User: My target is the N-terminal domain of a bacterial RsbU phosphoserine phosphatase, and my design is a 92-residue minibinder.

Target: MEKTGLCYEYVDLLRDYLESPEELDLYNASLLGKEFIRKGIGPEDIIEMHYKSIRKIFEEICPADEKDAFLKSFRILLEVMMAYGMAYKHYLDSVVPGSGR

Starting binder: MKDIEKAILPVLYSALYIVYYFASPDASDVAEALEALSGGNGDVVETPYDAYEAAMEQLEQFLDDDDSVDILENFEDVVEKATEALRKARRR

Co-folded model of the target and the binder:
């Protein structure tokens, strides 16, 4: 199922970012944000997914500095939400009839 | 609402504000929820990114000041509150 598959992708992305932050991770976050809009996943579901991912990662890795990992994790959430919002705006602009576009 | 929750929630709502700011639905419902949960008005926030940066700075400072906080337990609690508030705001 697509929602379950996206949960796995979110966890994997976040784990990779927290273990070794790279610019590619931010690009992949933006791709995932666009996929969320395509799949009809709401932003409240994304926030819940972020929490569940953090819980799973902390249980797996037990980071030496939970504070630092927690704070860094929001960079991924930010990238996802920016891509989500921009893609949603683009989608709305393309389906709004009579706009003179 | 616990002090740690008051520090985390603005980060979540600023991320939500980013979504609705670009999408141009009625962002006032989300901004109103953010203002209510932040305990009114601290500083004037001009953009969702400014709100995010301010929220992250406050959260980091809170966590630096209080080493005893159970991050995961409180994050779970605030996520439940944030998502319920958002769903309520969107239903109108």
């Amino acid at each position: 199922m697509e929602k379950t598959g996206l949960c796995y992708e979110y966890v994997d992305l976040l784990r990779d970012y927290l273990e070794s932050p790279e610019e590619l991770d931010l690009y992949n976050a933006s791709l995932l944000g666009k996929e969320f809009i395509r799949k009809g996943i709401g932003p409240e579901d994304i926030i819940e997914m972020h929490y569940k991912s953090i819980r799973k990662i902390f249980e797996e890795i037990c980071p030496a500095d939970e504070k630092d990992a927690f704070l860094k994790s929001f960079r991924i959430l930010l990238e996802v939400m920016m891509a989500y919002g921009m893609a949603y705006k683009h989608y709305l602009d393309s389906v709004v009839p009579g706009s003179g576009r | 609402m616990k002090d740690i929750e008051k520090a985390i929630l603005p980060v979540l709502y600023s991320a939500l504000y980013i979504v609705y700011y670009f999408a141009s639905p009625d962002a006032s419902d989300v901004a109103e929820a953010l203002e209510a949960l932040s305990g009114g008005n601290g500083d004037v926030v001009e953009t969702p990114y400014d709100a995010y940066e301010a929220a992250m700075e406050q959260l980091e400072q809170f966590l630096d000041d209080d080493d005893s906080v159970d991050i995961l337990e409180n994050f779970e609690d605030v996520v439940e509150k944030a998502t319920e508030a958002l769903r309520k705001a969107r239903r109108r």

What is the site like?

Reply: It is a helical surface where target Ile47, Tyr51, Phe70, Phe74, Leu78 and Met81 form a largely hydrophobic face, edged by acidic Glu44, Asp45 and Glu48. All structures and outcomes here are computed predictions, not experimental findings.

User: In the binder, Ile8 touches target Phe70; Phe75, target His50, Tyr51, Phe70 and Phe74; and Thr83, target Glu44. Its Glu76 hydrogen-bonds to target Tyr51. True or false: Ile8 to Val, Phe75 to Tyr, Glu76 to Leu and Thr83 to Ile would boost affinity.

Reply: False; predicted affinity goes down, so the start remains the working design. Binder Val8 only grazes target Phe70, and binder Leu76 meets target Tyr51 without hydrogen-bonding. Either loss may matter.

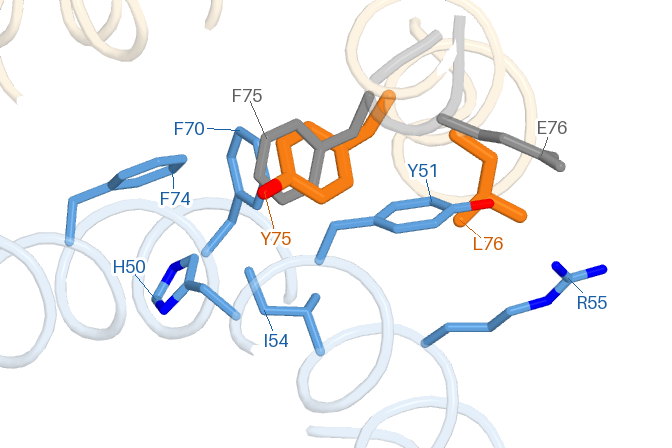
Phe75 to Tyr and Glu76 to Leu (old side chains gray, new orange), with target Tyr51, Phe70 and Phe74 (blue). The close-ups each come from a single predicted structure, whose polar contacts are dashed; the text follows the consensus of the predictions, so the two can differ.

User: Binder Tyr20 touches target Pro43, and binder Val79 lies against target Ile47, Glu48 and Tyr51. Predict how Tyr20 to Phe, Glu76 to Tyr and Val79 to Tyr affect complex formation.

Reply: It is predicted to be disfavoured. The binder's Tyr79 keeps the same neighbours, but its Phe20 loses contact and its Tyr76 lacks the hydrogen bond, which plausibly explains the decline.

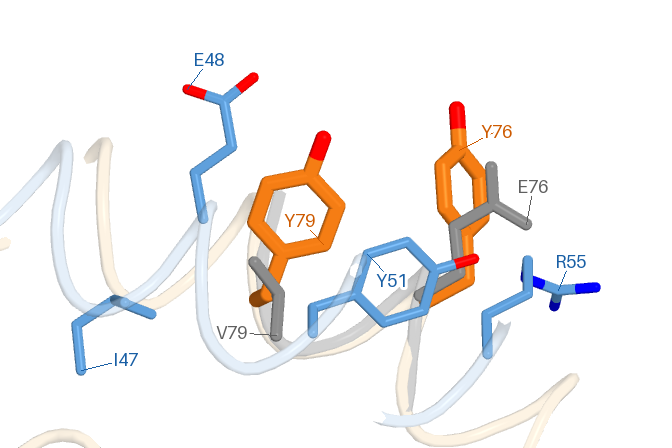
Val79 to Tyr and Glu76 to Tyr, with target Ile47, Glu48 and Tyr51.

User: Binder Tyr52 touches target Phe74 and Leu78, hydrogen-bonding to the former's backbone; binder Leu86 touches target Glu44. What happens with Tyr52 to Phe and Leu86 to Val?

Reply: Predicted binding increases, and this mutant becomes the working design. Both positions keep their packing partners while the hydrogen bond disappears. The hydroxyl seems dispensable, though the contacts don't explain the gain.

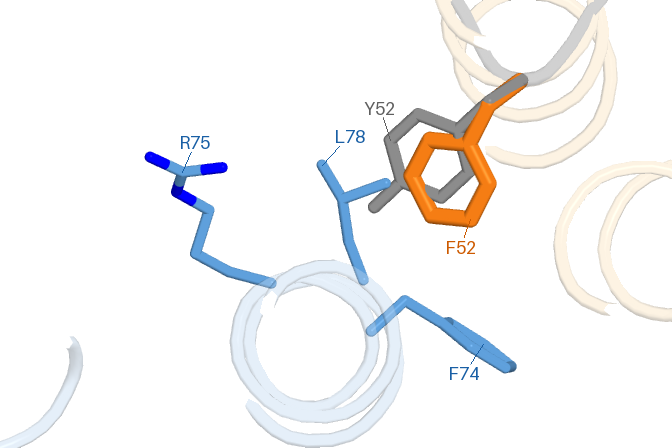
Tyr52 to Phe, with target Phe74 and Leu78.

User: Binder Met56 spans target Leu71 and Phe74. Rate Met56 to Val, Glu76 to Phe, Val79 to Tyr and Val86 to Lys.

Reply: Harmful, the prediction suggests. Target Glu44 gains a salt bridge from binder Lys86 and a backbone hydrogen bond from binder Tyr79. However, the binder's Val56 leaves target Leu71, and its Phe76 and Tyr79 leave target Tyr51, perhaps outweighing those gains.

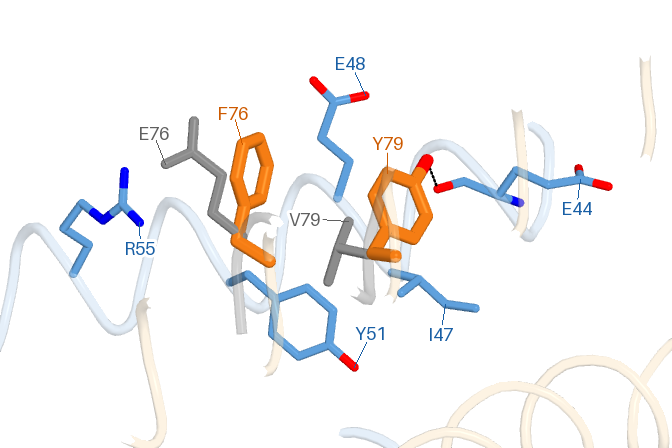
Val79 to Tyr and Glu76 to Phe, with target Glu44, Tyr51 and Arg55.

User: Binder Ala15 touches target Leu77; binder Ala31, Asn41 and Gln61 make no lasting target contact. Would Ala15 to Leu, Ala31 to Met, Asn41 to Asp and Gln61 to Arg give a stronger or weaker binder?

Reply: Stronger, as modelled, and all four carry forward. Binder Leu15 reaches target Leu77, Leu78 and Met81, although binder Ile18 loses that methionine. Filling hydrophobic space is the likeliest reason, but no mutant isolates it.

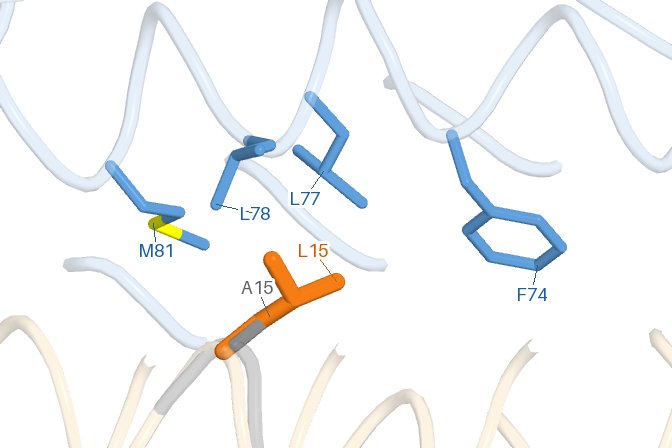
Ala15 to Leu, with target Leu77, Leu78 and Met81.

User: Binder Ile18 now touches target Met82, while binder Gly42 and Ala82 sit off the interface. True or false: Ile18 to Val, Gly42 to Val and Ala82 to Val would boost affinity.

Reply: True, predicted affinity goes up, and the working design takes all three. Binder Val18 touches target Met81 and Met82, while the other new valines stay clear. The smaller side chain may fit better beside binder Leu15, though the other changes could contribute.

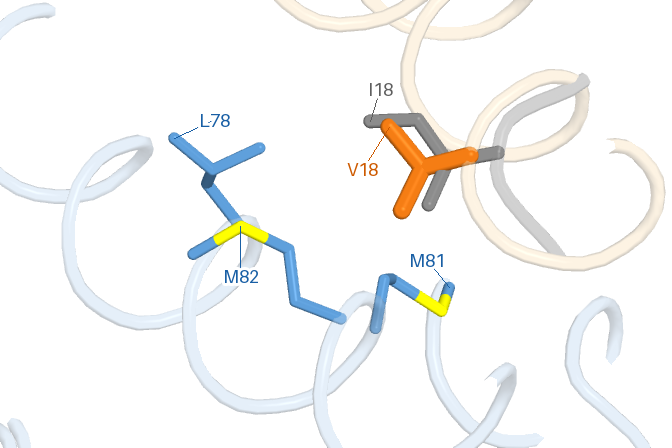
Ile18 to Val, with target Met81 and Met82.

User: Binder Ala27 has no stable target partner, and binder Val86 touches target Glu44. Predict the effect of Ala27 to Gly and Val86 to Tyr.

Reply: Complex formation is predicted to be favoured, so both are kept. Binder Tyr86 covers target Pro43 and Glu44, and binder Asp26 now hydrogen-bonds to target Tyr88, though binder Arg90 loses its salt bridge to target Glu44. The ring may add packing while glycine lets the loop settle.

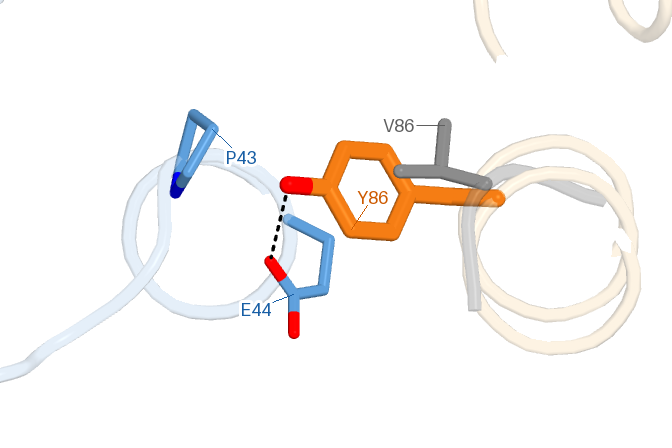
Val86 to Tyr, with target Pro43 and Glu44.

User: Binder Ala23 touches target Tyr88, and binder Leu72 meets target Ile54, Arg55 and Phe58. Suppose I introduce Ala23 to Tyr, Met56 to Tyr, Leu72 to Tyr and Glu76 to Asp. What happens?

Reply: Predicted binding decreases sharply. This mutant cannot be placed reliably on the target, so its contacts are unknown. Three added rings might crowd the interface.

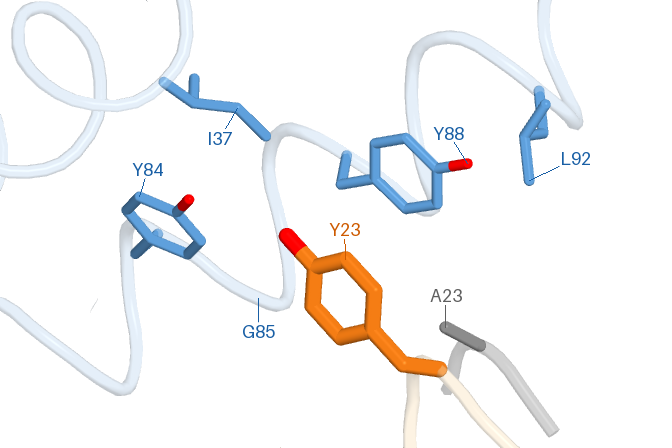
Ala23 to Tyr, with target Tyr84, Gly85 and Tyr88.

User: Binder Tyr49 rests on target Leu78, and binder Thr83 on target Glu44. Rate Tyr49 to Leu with Thr83 to Val.

Reply: Harmful to predicted binding. Both keep their partners, but contacts shift elsewhere: binder Val19 loses target Pro43, and binder Tyr20 loses target Tyr88. Other contacts form, leaving the cause unclear.

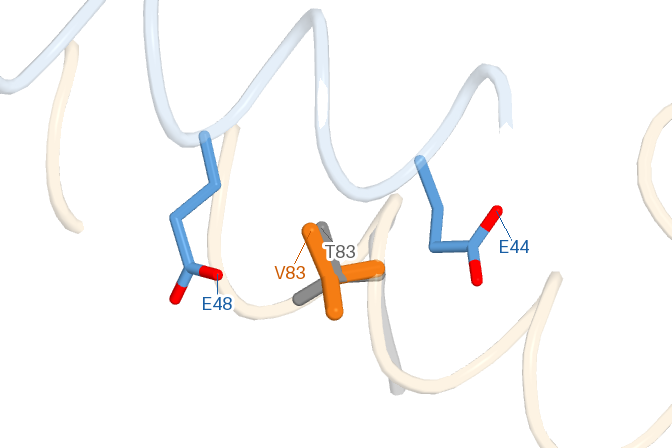
Thr83 to Val, with target Glu44 and Glu48.

User: Binder Leu63 touches target Lys67, Phe70 and Leu71; binder Arg87 forms salt bridges with target Asp45 and Glu48. Stronger or weaker after Leu63 to Phe and Arg87 to Val?

Reply: Weaker, by prediction. Binder Phe63 preserves the leucine's contacts, but binder Val87 no longer reaches the target. Losing a positive charge at the acidic edge is the probable cost.

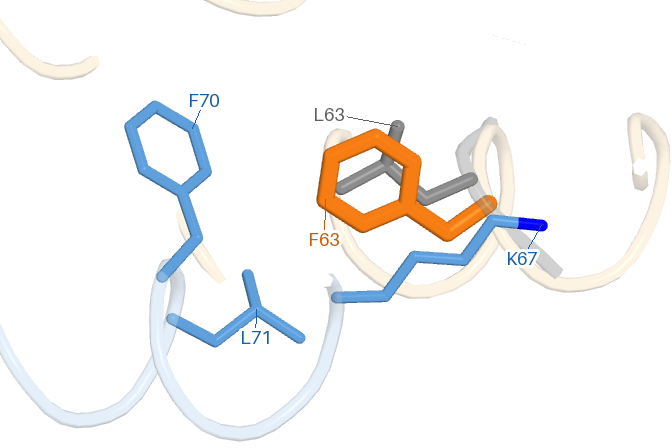
Leu63 to Phe, with target Lys67, Phe70 and Leu71.

User: Binder Tyr20 now spans target Pro43 and Tyr88; binder Val79 still meets target Ile47, Glu48 and Tyr51. True or false: Tyr20 to Met and Val79 to Ile would boost affinity.

Reply: False; computed affinity falls steeply. Binder Ile79 keeps those partners, but binder Met20 disengages and binder Asp26 loses target Tyr88. The binder's tyrosine may help organise this corner.

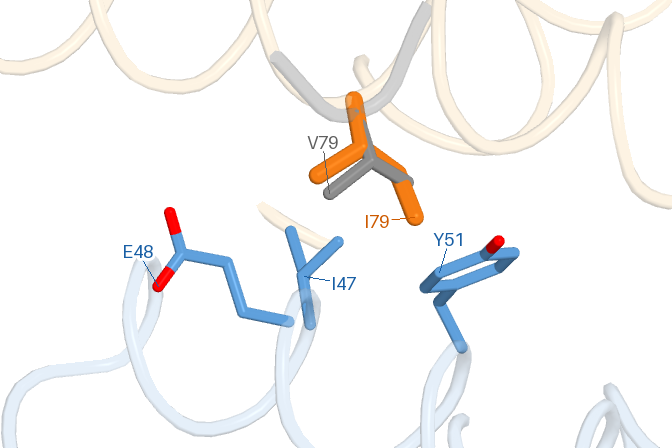
Val79 to Ile, with target Ile47, Glu48 and Tyr51.

User: Binder Leu16 touches target Pro43 and Ile47; binder Asp26 and Glu76 hydrogen-bond to target Tyr88 and Tyr51, respectively. Predict the outcome of Leu16 to Phe, Asp26 to Ser, Glu76 to Leu and Val79 to Leu.

Reply: Complex formation is predicted to be strongly disfavoured. Binder Phe16 retains its partners, but both hydrogen bonds vanish, and binder Leu79 loses target Ile47 and Glu48. These losses probably add up.

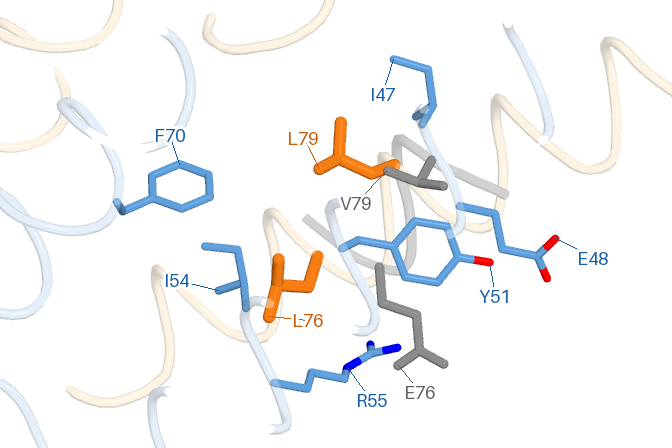
Glu76 to Leu and Val79 to Leu, with target Ile47, Glu48, Tyr51 and Arg55.

User: Binder Glu73 makes no persistent target contact, and binder Thr83 touches target Glu44. What happens with Glu73 to Ser and Thr83 to Val?

Reply: Predicted binding stays about level, and the working design is unchanged. Binder Val83 still touches target Glu44, presumably because valine resembles threonine in shape.

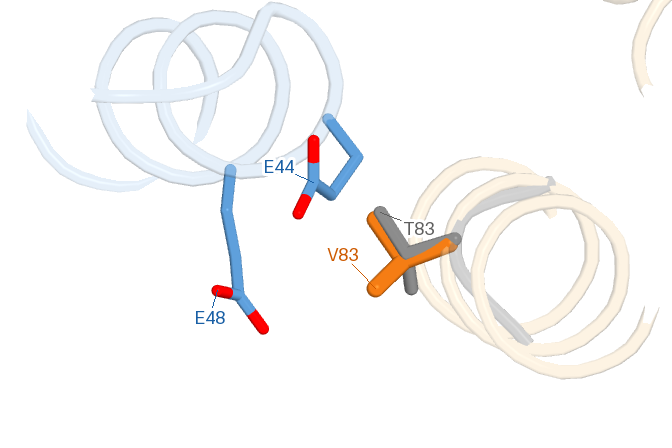
Thr83 to Val, beside target Glu44 and Glu48.

User: Binder Val44 and Glu84 don't steadily engage the target. Rate Val44 to Leu, Thr83 to Val and Glu84 to Asp.

Reply: Expected to be harmful. The changed positions gain no partners, while shifts elsewhere include binder Leu15 losing target Met81 and binder Tyr20 losing target Tyr88. Since the previous mutant tolerates Val83, the other changes may act indirectly.

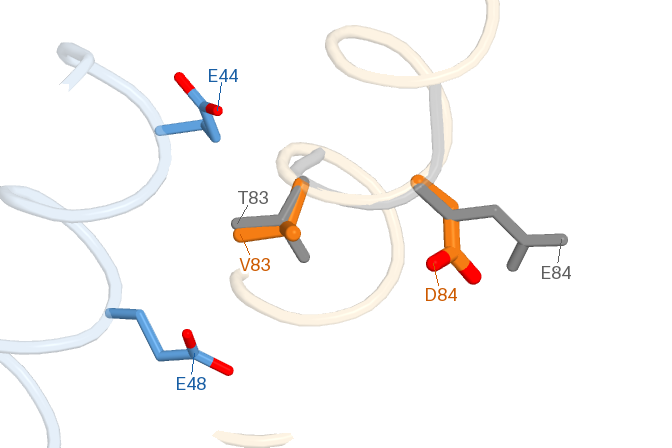
Thr83 to Val and Glu84 to Asp, with target Glu44 and Glu48.

User: Binder Phe75 nests among target His50, Tyr51, Phe70 and Phe74, with binder Glu76 bonded to that tyrosine. Would Phe75 to Trp and Glu76 to Asp make it stronger or weaker?

Reply: Much weaker, as modelled. Binder Trp75 loses target His50 and Phe74, and binder Asp76 merely brushes target Tyr51 and Arg55. Tryptophan may be too bulky, and aspartate too short for the hydrogen bond.

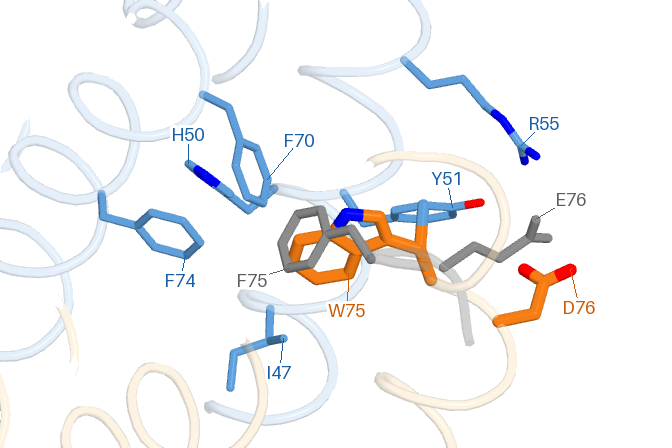
Phe75 to Trp and Glu76 to Asp, with target His50, Tyr51, Phe70 and Phe74.

User: Binder Tyr20 touches target Pro43 and Tyr88, whereas binder Ser38 is off the interface. True or false: Tyr20 to Ala and Ser38 to Leu would boost affinity.

Reply: False; predicted affinity drops sharply. Neither new residue holds the target, and binder Asp26 again loses target Tyr88. This echoes the Met20 mutant, suggesting that binder Tyr20 supports the neighbouring loop.

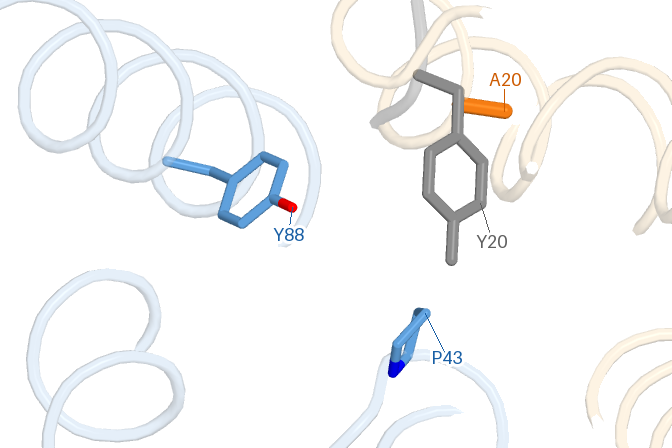
Tyr20 to Ala, with target Pro43 and Tyr88.

User: Which design comes out best overall?

Reply: The working design, carrying Ala15 to Leu, Ile18 to Val, Ala27 to Gly, Ala31 to Met, Asn41 to Asp, Gly42 to Val, Tyr52 to Phe, Gln61 to Arg, Ala82 to Val and Leu86 to Tyr. It is predicted to bind far better than the start, with a confidently modelled interface.

Final binder: MKDIEKAILPVLYSLLYVVYYFASPDGSDVMEALEALSGGDVDVVETPYDAFEAAMEQLERFLDDDDSVDILENFEDVVEKVTEAYRKARRR

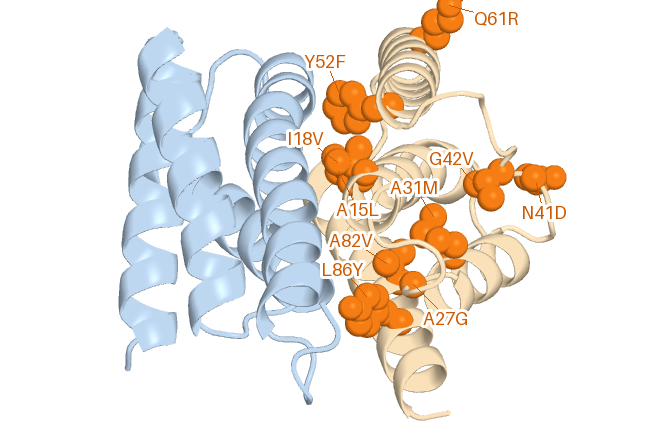
The final complex, target pale blue and binder pale orange, with side chains that differ from the start as orange spheres.

User: What does this target want from a binder?

Reply: The predictions favour closely fitted hydrophobic side chains: binder Leu15, Val18 and Phe52 along the target helix bearing Phe74, Leu78 and Met81, binder Phe75 in the aromatic cluster, and compact binder Val79 against target Ile47. Around these, they favour binder Tyr20 and Tyr86 on target Pro43, hydrogen bonds from binder Asp26 and Glu76 to target Tyr88 and Tyr51, and positive binder Arg87 at the acidic edge.

They argue against replacing the binder's Tyr20, Glu76 or Arg87, enlarging its Phe75 or Val79, or adding several bulky rings at once. Because every mutant combines changes, these preferences remain inferences.